Antibody side-chain swaps against a Microviridae nonstructural protein

The target, a nonstructural protein from Microviridae sp. (residues unprefixed): MKTELYTIYDSVAQVHNKPFHQTNRNVAIRTTADLTNDPTTEVSKNPEHYSLFYLGTYDDTNASLELAEPMEHVLNCTELVQQ

The starting antibody Fv (heavy chain H:, light chain L:, each numbered sequentially): VH: EVQLVQSGAEVKKPGASVKVSCKASGYTFTSSLMYWVRQAPGQGLEWIGEIYISINIKNFNEKFKSRATLTVDTSTSTAYLELSSLRSEDTAVYYCARSDFDYYWGQGTLVTVSS VL: DIQMTQSPSSLSASVGDRVTITCKASQNNPYSLAWFQQKPGKAPKGLIYSLNRLESGVPSRFSGSGSGTDFTLTISSLQPEDFATYYCQQKYKALRTFGQGTKVEIK

Folding the sequences together gives this model.
């Protein structure tokens, strides 16, 4: 099974957080929206500092990792703030 | 095959409202972003707003935020743009589009606002 | 608001020419940069997303590049079907902004 790898970039710290995998892009976006709207997270406190990137795919049948080059910007977390 | 089919042309008077529909087929409607763009005659493209359908999150160009309403009907896989308080400068072709990554734009809906 | 400035606003070229269109953004977000093609009377068509990634079915003669606030669409050998208007687009802080367009005409 292939899964998709994502990271959240912190523009103030200038680092990408630890990668996480999701079944597909819609699930990655939903997870990121949950983070953006959870008042206990740093993402929710400063969503203008964070963005979601797609890194590539991971295939668990042979441990192959295929990176997107360059990584794909998916969205800025300000796009996911519930009003 | 993915298709976005928009409603037909509209002629409106200043001060009225228009509601443009965009019916999607060939994919899971709720799994995507839908955005709206307009193009005045002889002009470039202007983004109006967008909706992340499954999580009901909307973003708007500030220029339109007070007059534009984005809704969906998931039972018919149809997105709607409603623009109120129309003016002559709102005369344009209005497009719906699914994600930049997917190549899919509706055919456009001409809205003409004239006295 | 975010500004996207394309140059030139129009150009004339012959089949086989190398064509370069530039786009300057007021904000630095290169990975969100996209390019669209539009023919008269038609809806726009995606060409390039995430700065330099070709959309499916787009010929390899199209390429995107750039960094910071300066971006370029290149058509390495112009074909008859490439005469169109081209737009850049960037996303920044929940806003999508298009450039004003570049019309490519037959010489």
């Amino acid at each position: 099974m292939k899964t998709e790898l994502y990271t959240i970039y912190d523009s103030v710290a200038q680092v990408h957080n630890k990668p996480f995998h999701q079944t597909n892009r819609n699930v990655a976006i939903r997870t990121t929206a949950d983070l953006t709207n959870d008042p206990t997270t740093e993402v929710s406190k400063n969503p203008e500092h964070y963005s979601l990137f797609y890194l590539g795919t991971y295939d668990d049948t042979n441990a192959s990792l295929e990176l997107a080059e360059p990584m794909e910007h998916v969205l800025n977390c300000t796009e996911l703030v519930q009003q | 095959e993915v298709q976005l089919v928009q409603s037909g042309a509209e002629v409106k008077k200043p001060g009225a409202s228009v509601k443009v529909s965009c019916k999607a087929s060939g994919y899971t409607f709720t799994s995507s972003l839908m955005y709206w763009v307009r193009q005045a005659p002889g002009q470039g493209l202007e983004w109006i707003g967008e909706i992340y359908i499954s999580i009901n999150i909307k973003n708007f160009n500030e220029k339109f935020k007070s007059r534009a309403t984005l809704t969906v009907d998931t039972s018919t896989s149809t997105a709607y743009l409603e623009l109120s308080s129309l003016r002559s400068e709102d005369t344009a072709v209005y497009y719906c589009a699914r994600s930049d990554f997917d190549y899919y734009w509706g055919q456009g809906t001409l809205v003409t606002v004239s006295s | 608001d975010i500004q996207m400035t394309q140059s030139p606003s129009s150009l004339s070229a012959s089949v086989g020419d190398r064509v370069t269109i530039t786009c300057k953004a007021s904000q630095n977000n290169p990975y969100s940069l996209a390019w669209f093609q539009q023919k008269p009377g038609k809806a726009p068509k995606g060409l390039i997303y995430s700065l330099n990634r070709l959309e499916s079915g787009v010929p390899s003669r199209f390429s995107g590049s750039g960094s910071g606030t300066d971006f370029t669409l290149t058509i390495s050998s112009l074909q008859p079907e490439d005469f169109a208007t081209y737009y850049c687009q960037q996303k920044y802080k929940a806003l999508r902004t298009f450039g004003q367009g570049t019309k490519v005409e037959i010489k």

All complexes here were modeled, so structures and binding outcomes alike are predictions rather than measurements.

1. The first mutant changed H:Tyr52 to Leu, H:Phe101 to Trp and L:Ser32 to Gly. It was predicted to bind more weakly than the starting baseline and could not be placed reliably. In CDR-H2, H:Tyr52 had packed against Ile29, Leu75 and Leu80 while hydrogen-bonding to Glu79. Leucine lacks both ring and donor, a plausible cost; the other two positions had only grazed the target.

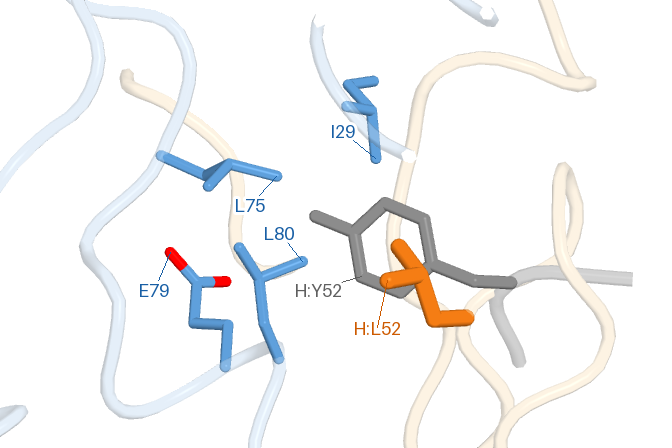
H:Tyr52 to Leu near Ile29, Leu75, Glu79 and Leu80, with the old side chain gray, the new orange and target residues blue. The close-ups each come from a single predicted structure, whose polar contacts are dashed; a bond that most other predictions lack is treated as absent in the text.

2. Swapping H:Asn59 to Asp, L:Ser32 to Asn and L:Asn52 to Gly was expected to hurt, and the pose was uncertain. H:Asn59 had hydrogen-bonded to the Glu79 backbone. Aspartate cannot donate such a bond and would add negative charge beside that glutamate, which may explain the decline.

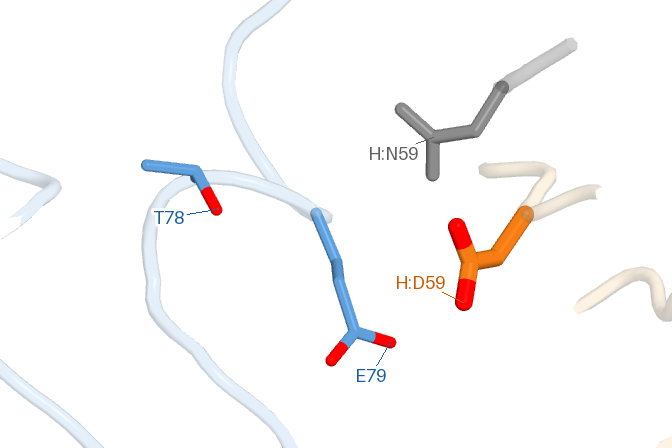
H:Asn59 to Asp near Thr78 and Glu79.

3. H:Thr30 to Ser with H:Phe101 to Lys was superior by the score and became the baseline. The serine just reached Asn26, while the CDR-H3 lysine brushed Glu4, Arg25 and Tyr54, where phenylalanine had brushed only Arg25. Such faint contacts hardly explain the gain.

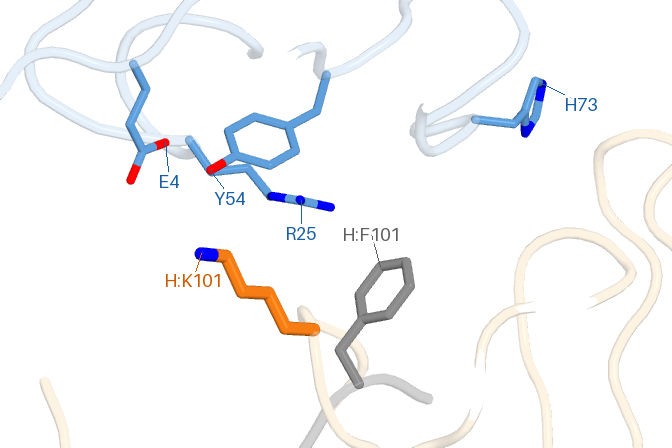
H:Phe101 to Lys near Glu4, Arg25, Tyr54 and His73.

4. Next came H:Ser30 to Arg, H:Ser31 to Val and H:Tyr52 to Asp. Predicted binding was far weaker, with no dependable pose. Aspartate probably suited position 52 poorly, removing the ring from a hydrophobic patch and putting an acid near Glu79. Both serines had touched Asn26, so their loss may also have mattered.

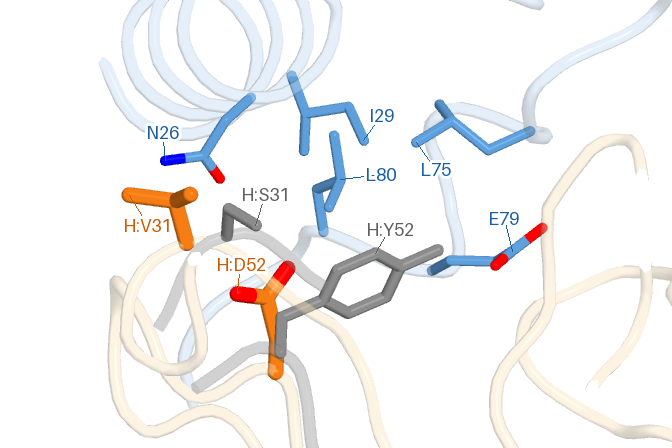
H:Tyr52 to Asp and H:Ser31 to Val, overlaid on the earlier pose near Asn26, Ile29, Leu75, Glu79 and Leu80.

5. The mutant with H:Tyr52 to Trp, H:Ile55 to Val and L:Tyr31 to Phe was predicted to bind more tightly and was carried forward. Tryptophan preserved the hydrophobic packing and the Glu79 hydrogen bond with a broader ring. Valine reached Ile29 and Ala33 as well as Arg30, and phenylalanine still rested against Phe53 and His73. Asn26 gained hydrogen bonds from H:Ser30 and the H:Ser31 backbone but lost one from H:Ser54. No swap could be credited alone.

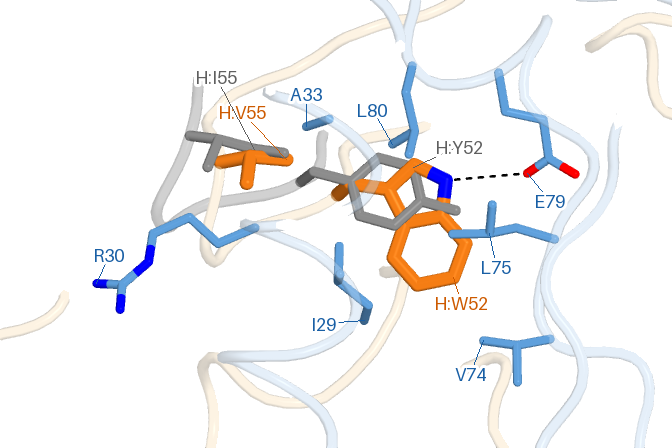
H:Tyr52 to Trp and H:Ile55 to Val near Ile29, Arg30, Ala33, Leu75, Glu79 and Leu80.

6. H:Ser30 to Thr, H:Ser54 to Arg and L:Arg53 to Asn left predicted binding about level, so the baseline stayed. Both heavy-chain positions kept their Asn26 contacts. L:Asn53 still touched Pro70 but lost arginine's hydrogen bond to its backbone, perhaps offset by new bonds from the L:Lys93 backbone to Asn76 and Thr78.

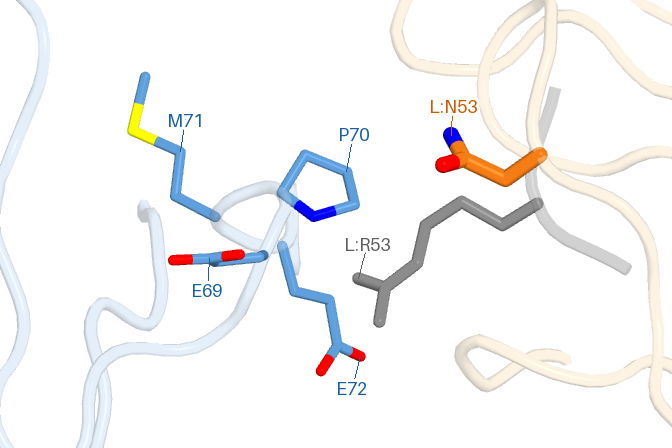
L:Arg53 to Asn near Glu69, Pro70, Met71 and Glu72.

7. Together, H:Ser31 to Thr, H:Ser32 to Arg, H:Ser99 to Gly and L:Ser32 to Thr were expected to help, giving a new baseline. None of the new residues made firm contact, and position 31 lost its backbone bond to Asn26, so the benefit was probably indirect. H:Lys101 formed a salt bridge with Glu72, and the L:Ala94 backbone bonded to Thr78. Against that, H:Asp100 lost its Arg25 salt bridge and neared Glu79, and L:Arg53 lost its Pro70 hydrogen bond.

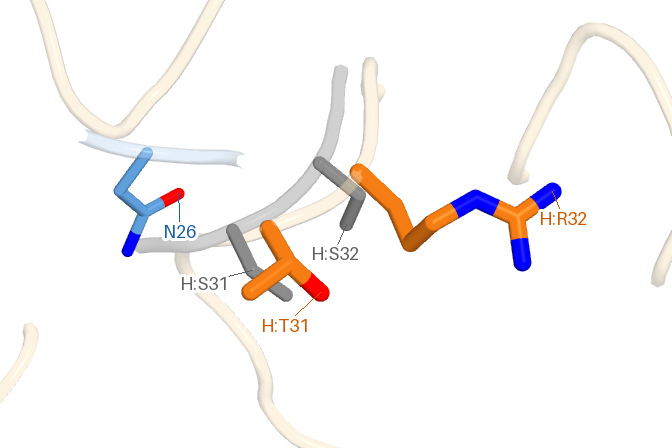
H:Ser31 to Thr and H:Ser32 to Arg near Asn26.

8. With H:Ile57 to Leu and L:Ala94 to Gly, the mutant was far inferior by the score and had no trustworthy pose. Isoleucine had lain against Leu80 and Gln82, and alanine against Glu79. Leucine's different branching may have fitted badly, or glycine may have loosened the CDR-L3 backbone that bonded to Thr78.

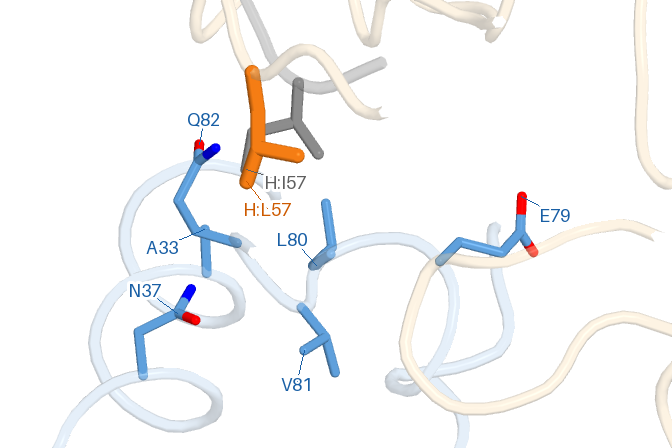
H:Ile57 to Leu near Glu79, Leu80, Val81 and Gln82.

9. Changing L:Lys91 to Arg and L:Lys93 to Ile was expected to hurt badly. Arginine retained the Glu79 salt bridge and added a hydrogen bond to the Val74 backbone, whereas position 93 lost its backbone bond and most of its packing with Thr78. These shifts only partly account for so large a drop.

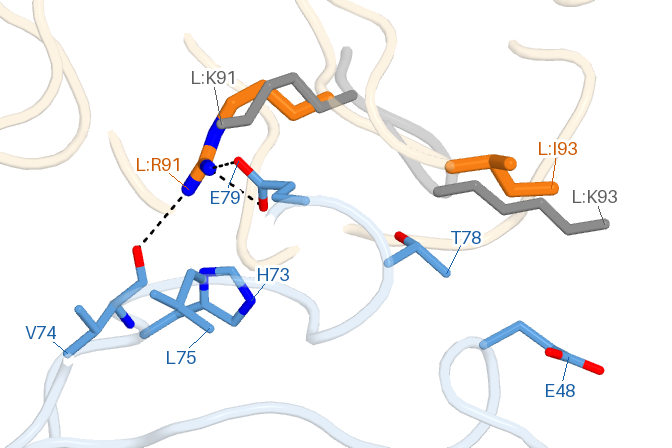
L:Lys91 to Arg and L:Lys93 to Ile near Val74, Thr78 and Glu79.

10. L:Asn29 to Asp plus L:Leu95 to Val gave tighter predicted binding, and both were kept in the baseline. In CDR-L1, a glancing contact with Asn76 became a hydrogen bond, as suits a carboxylate facing an amide donor. Position 95 stayed clear of the target, making aspartate the likelier contributor, though it was not tested alone.

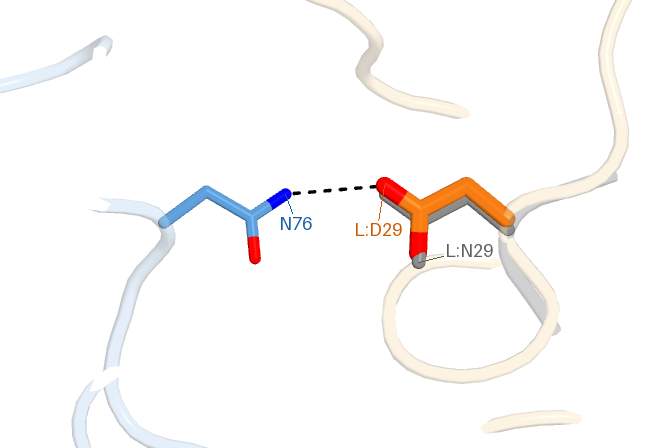
L:Asn29 to Asp near Asn76.

11. The next mutant took H:Glu50 to Asp, L:Asp29 to Ala and L:Ala94 to Pro, and was predicted to bind much more weakly. Alanine gave up the Asn76 hydrogen bond. Proline, which has no backbone NH, kept the packing but lost the bond to Thr78. These losses apparently outweighed any relief from withdrawing the acid at position 50 from Glu79.

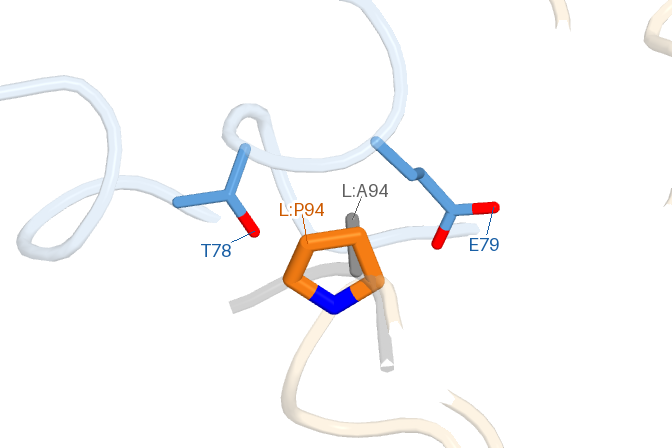
L:Ala94 to Pro near Thr78 and Glu79.

12. Three reversions, H:Thr31 to Ser, H:Trp52 to Tyr and L:Phe31 to Tyr, came with H:Lys101 to Arg. The result was inferior by the score. Both tyrosines maintained the existing contacts, and the serine's backbone bonded to Arg25 and Asn26. However, arginine touched Glu72 without a salt bridge and L:Ala94 lost its Thr78 bond, undoing two gains of mutant 7.

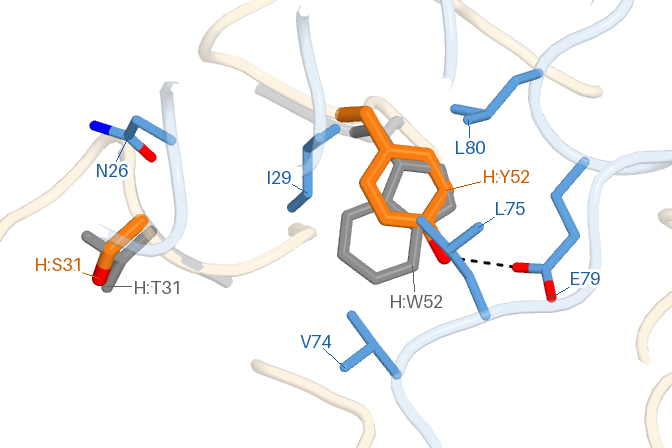
H:Trp52 to Tyr and H:Thr31 to Ser near Asn26, Ile29, Leu75, Glu79 and Leu80.

13. H:Ser54 to Tyr, H:Val55 to Ser, H:Ile57 to Leu and L:Ala94 to Pro were expected to hurt severely, and no convincing complex emerged. Serine offered less nonpolar surface for Ile29 and Arg30, and the leucine and proline had each appeared in an earlier large decline. Any of the four could have contributed.

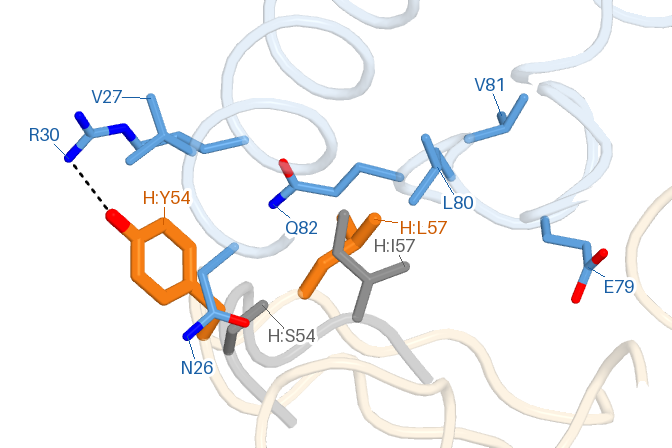
H:Ile57 to Leu and H:Ser54 to Tyr near Asn26, Arg30, Leu80 and Gln82.

14. Weaker binding was predicted for H:Glu50 to Leu, L:Asp29 to Asn, L:Arg53 to Tyr and L:Ala94 to Asn. Tyrosine bonded to the Pro70 backbone and reached Glu72, position 94 held its contacts, and leucine removed a like charge beside Glu79. Yet three hydrogen bonds vanished, probably costing more: position 29 to Asn76, H:Ser30 to Asn26 and H:Trp52 to Glu79.

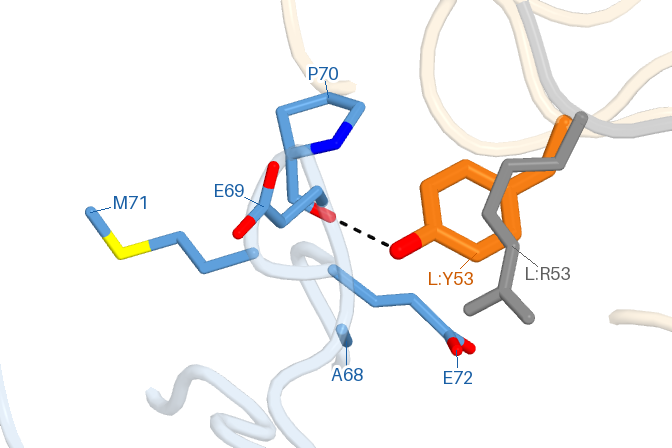
L:Arg53 to Tyr near Pro70 and Glu72, with the old binder overlaid on the new pose.

15. Combining H:Ile57 to Gly, H:Asn59 to Val and L:Arg53 to Lys was far inferior by the score, leaving the pose unresolved. Glycine had no side chain for Leu80 and Gln82, and valine no polar group for the Glu79 backbone. Those seem likelier causes than the conservative swap beside Pro70.

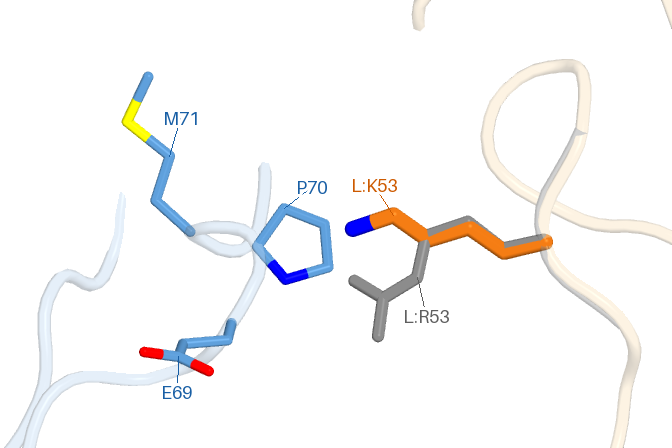
L:Arg53 to Lys, overlaid on the earlier pose near Glu69, Pro70 and Met71.

16. The mutant carrying L:Asp29 to Tyr, L:Phe31 to Leu and L:Lys93 to Tyr was predicted to bind far more weakly. Position 29 lost Asn76, and leucine failed to hold Phe53 and His73, suggesting that this aromatic patch preferred a ring. L:Tyr93 packed against Glu48 and Thr78, but the neighboring L:Ala94 lost its Thr78 bond.

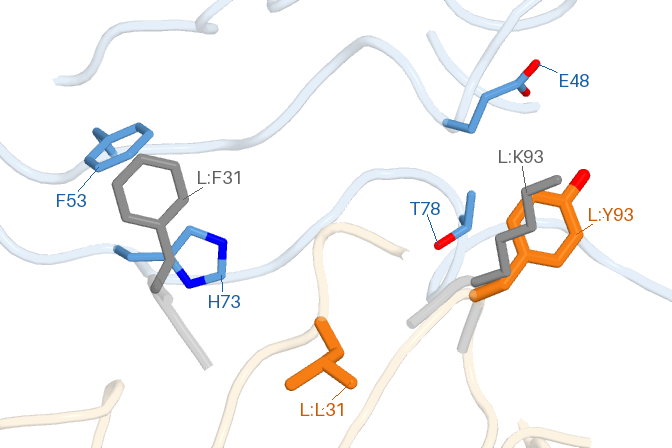
L:Lys93 to Tyr and L:Phe31 to Leu near Glu48, Phe53, His73 and Thr78.

17. H:Glu50 to Tyr, H:Ile57 to Ser, L:Lys91 to Arg and L:Lys93 to Thr were expected to hurt greatly. Tyrosine bonded to the backbone of Glu79, serine to those of Glu79 and Val81, and arginine to that of Val74. These additions apparently could not replace isoleucine's packing on Leu80 and Gln82, or the lost bonds from H:Trp52 to Glu79 and H:Ser30 to Asn26.

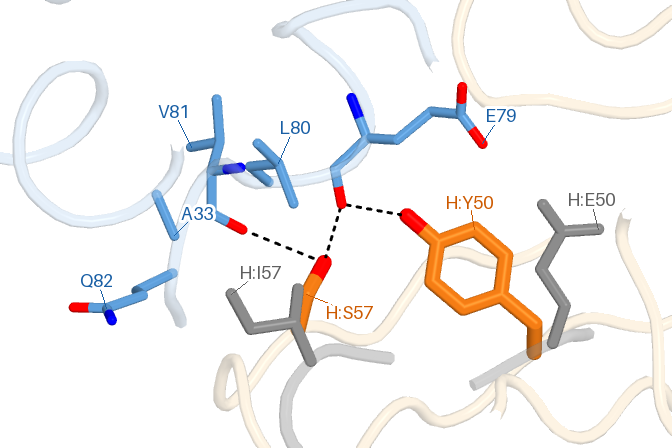
H:Ile57 to Ser and H:Glu50 to Tyr near Glu79, Leu80, Val81 and Gln82.

The best design was mutant 10, which accumulated the swaps of mutants 3, 5, 7 and 10. It had a confidently modeled interface and was predicted to bind far more tightly than the start: VH: EVQLVQSGAEVKKPGASVKVSCKASGYTFSTRLMYWVRQAPGQGLEWIGEIWISVNIKNFNEKFKSRATLTVDTSTSTAYLELSSLRSEDTAVYYCARGDKDYYWGQGTLVTVSS VL: DIQMTQSPSSLSASVGDRVTITCKASQNDPFTLAWFQQKPGKAPKGLIYSLNRLESGVPSRFSGSGSGTDFTLTISSLQPEDFATYYCQQKYKAVRTFGQGTKVEIK

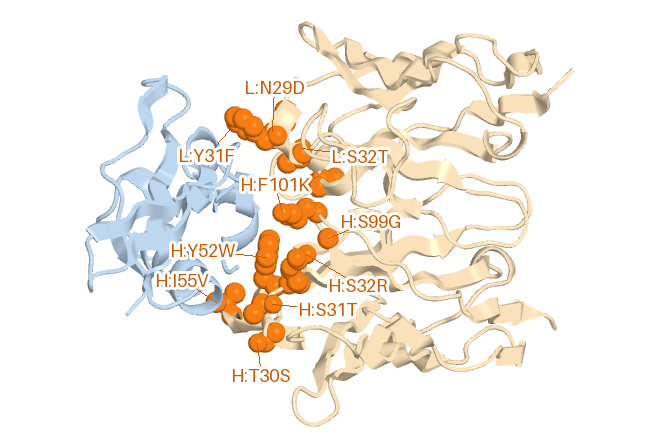
The final complex, with the target pale blue, the binder pale orange and side chains differing from the start as orange spheres.

Although swaps were never tested singly, the predictions favored a hydrogen-bonding aromatic at H:52, preferably Trp, covering Ile29, Leu75 and Leu80 while reaching Glu79. Beside it they favored branched hydrophobic residues, H:Val55 against Ile29 and Arg30 and H:Ile57 against Leu80 and Gln82, with a second ring at L:31 for Phe53 and His73. The preferred polar partners were H:Lys101 for Glu72, L:Lys91 and H:Asn59 for Glu79, L:Asp29 for Asn76, a small hydroxyl at H:30 for Asn26, and a backbone NH at L:94 for Thr78.

The predictions argued against removing either ring, replacing H:Ile57 even with leucine, putting proline or glycine at L:94, or adding acids near Glu79. Still, no mutant replacing the nearby H:Glu50 improved, and extra hydrogen bonds did not rescue mutants that gave up established contacts.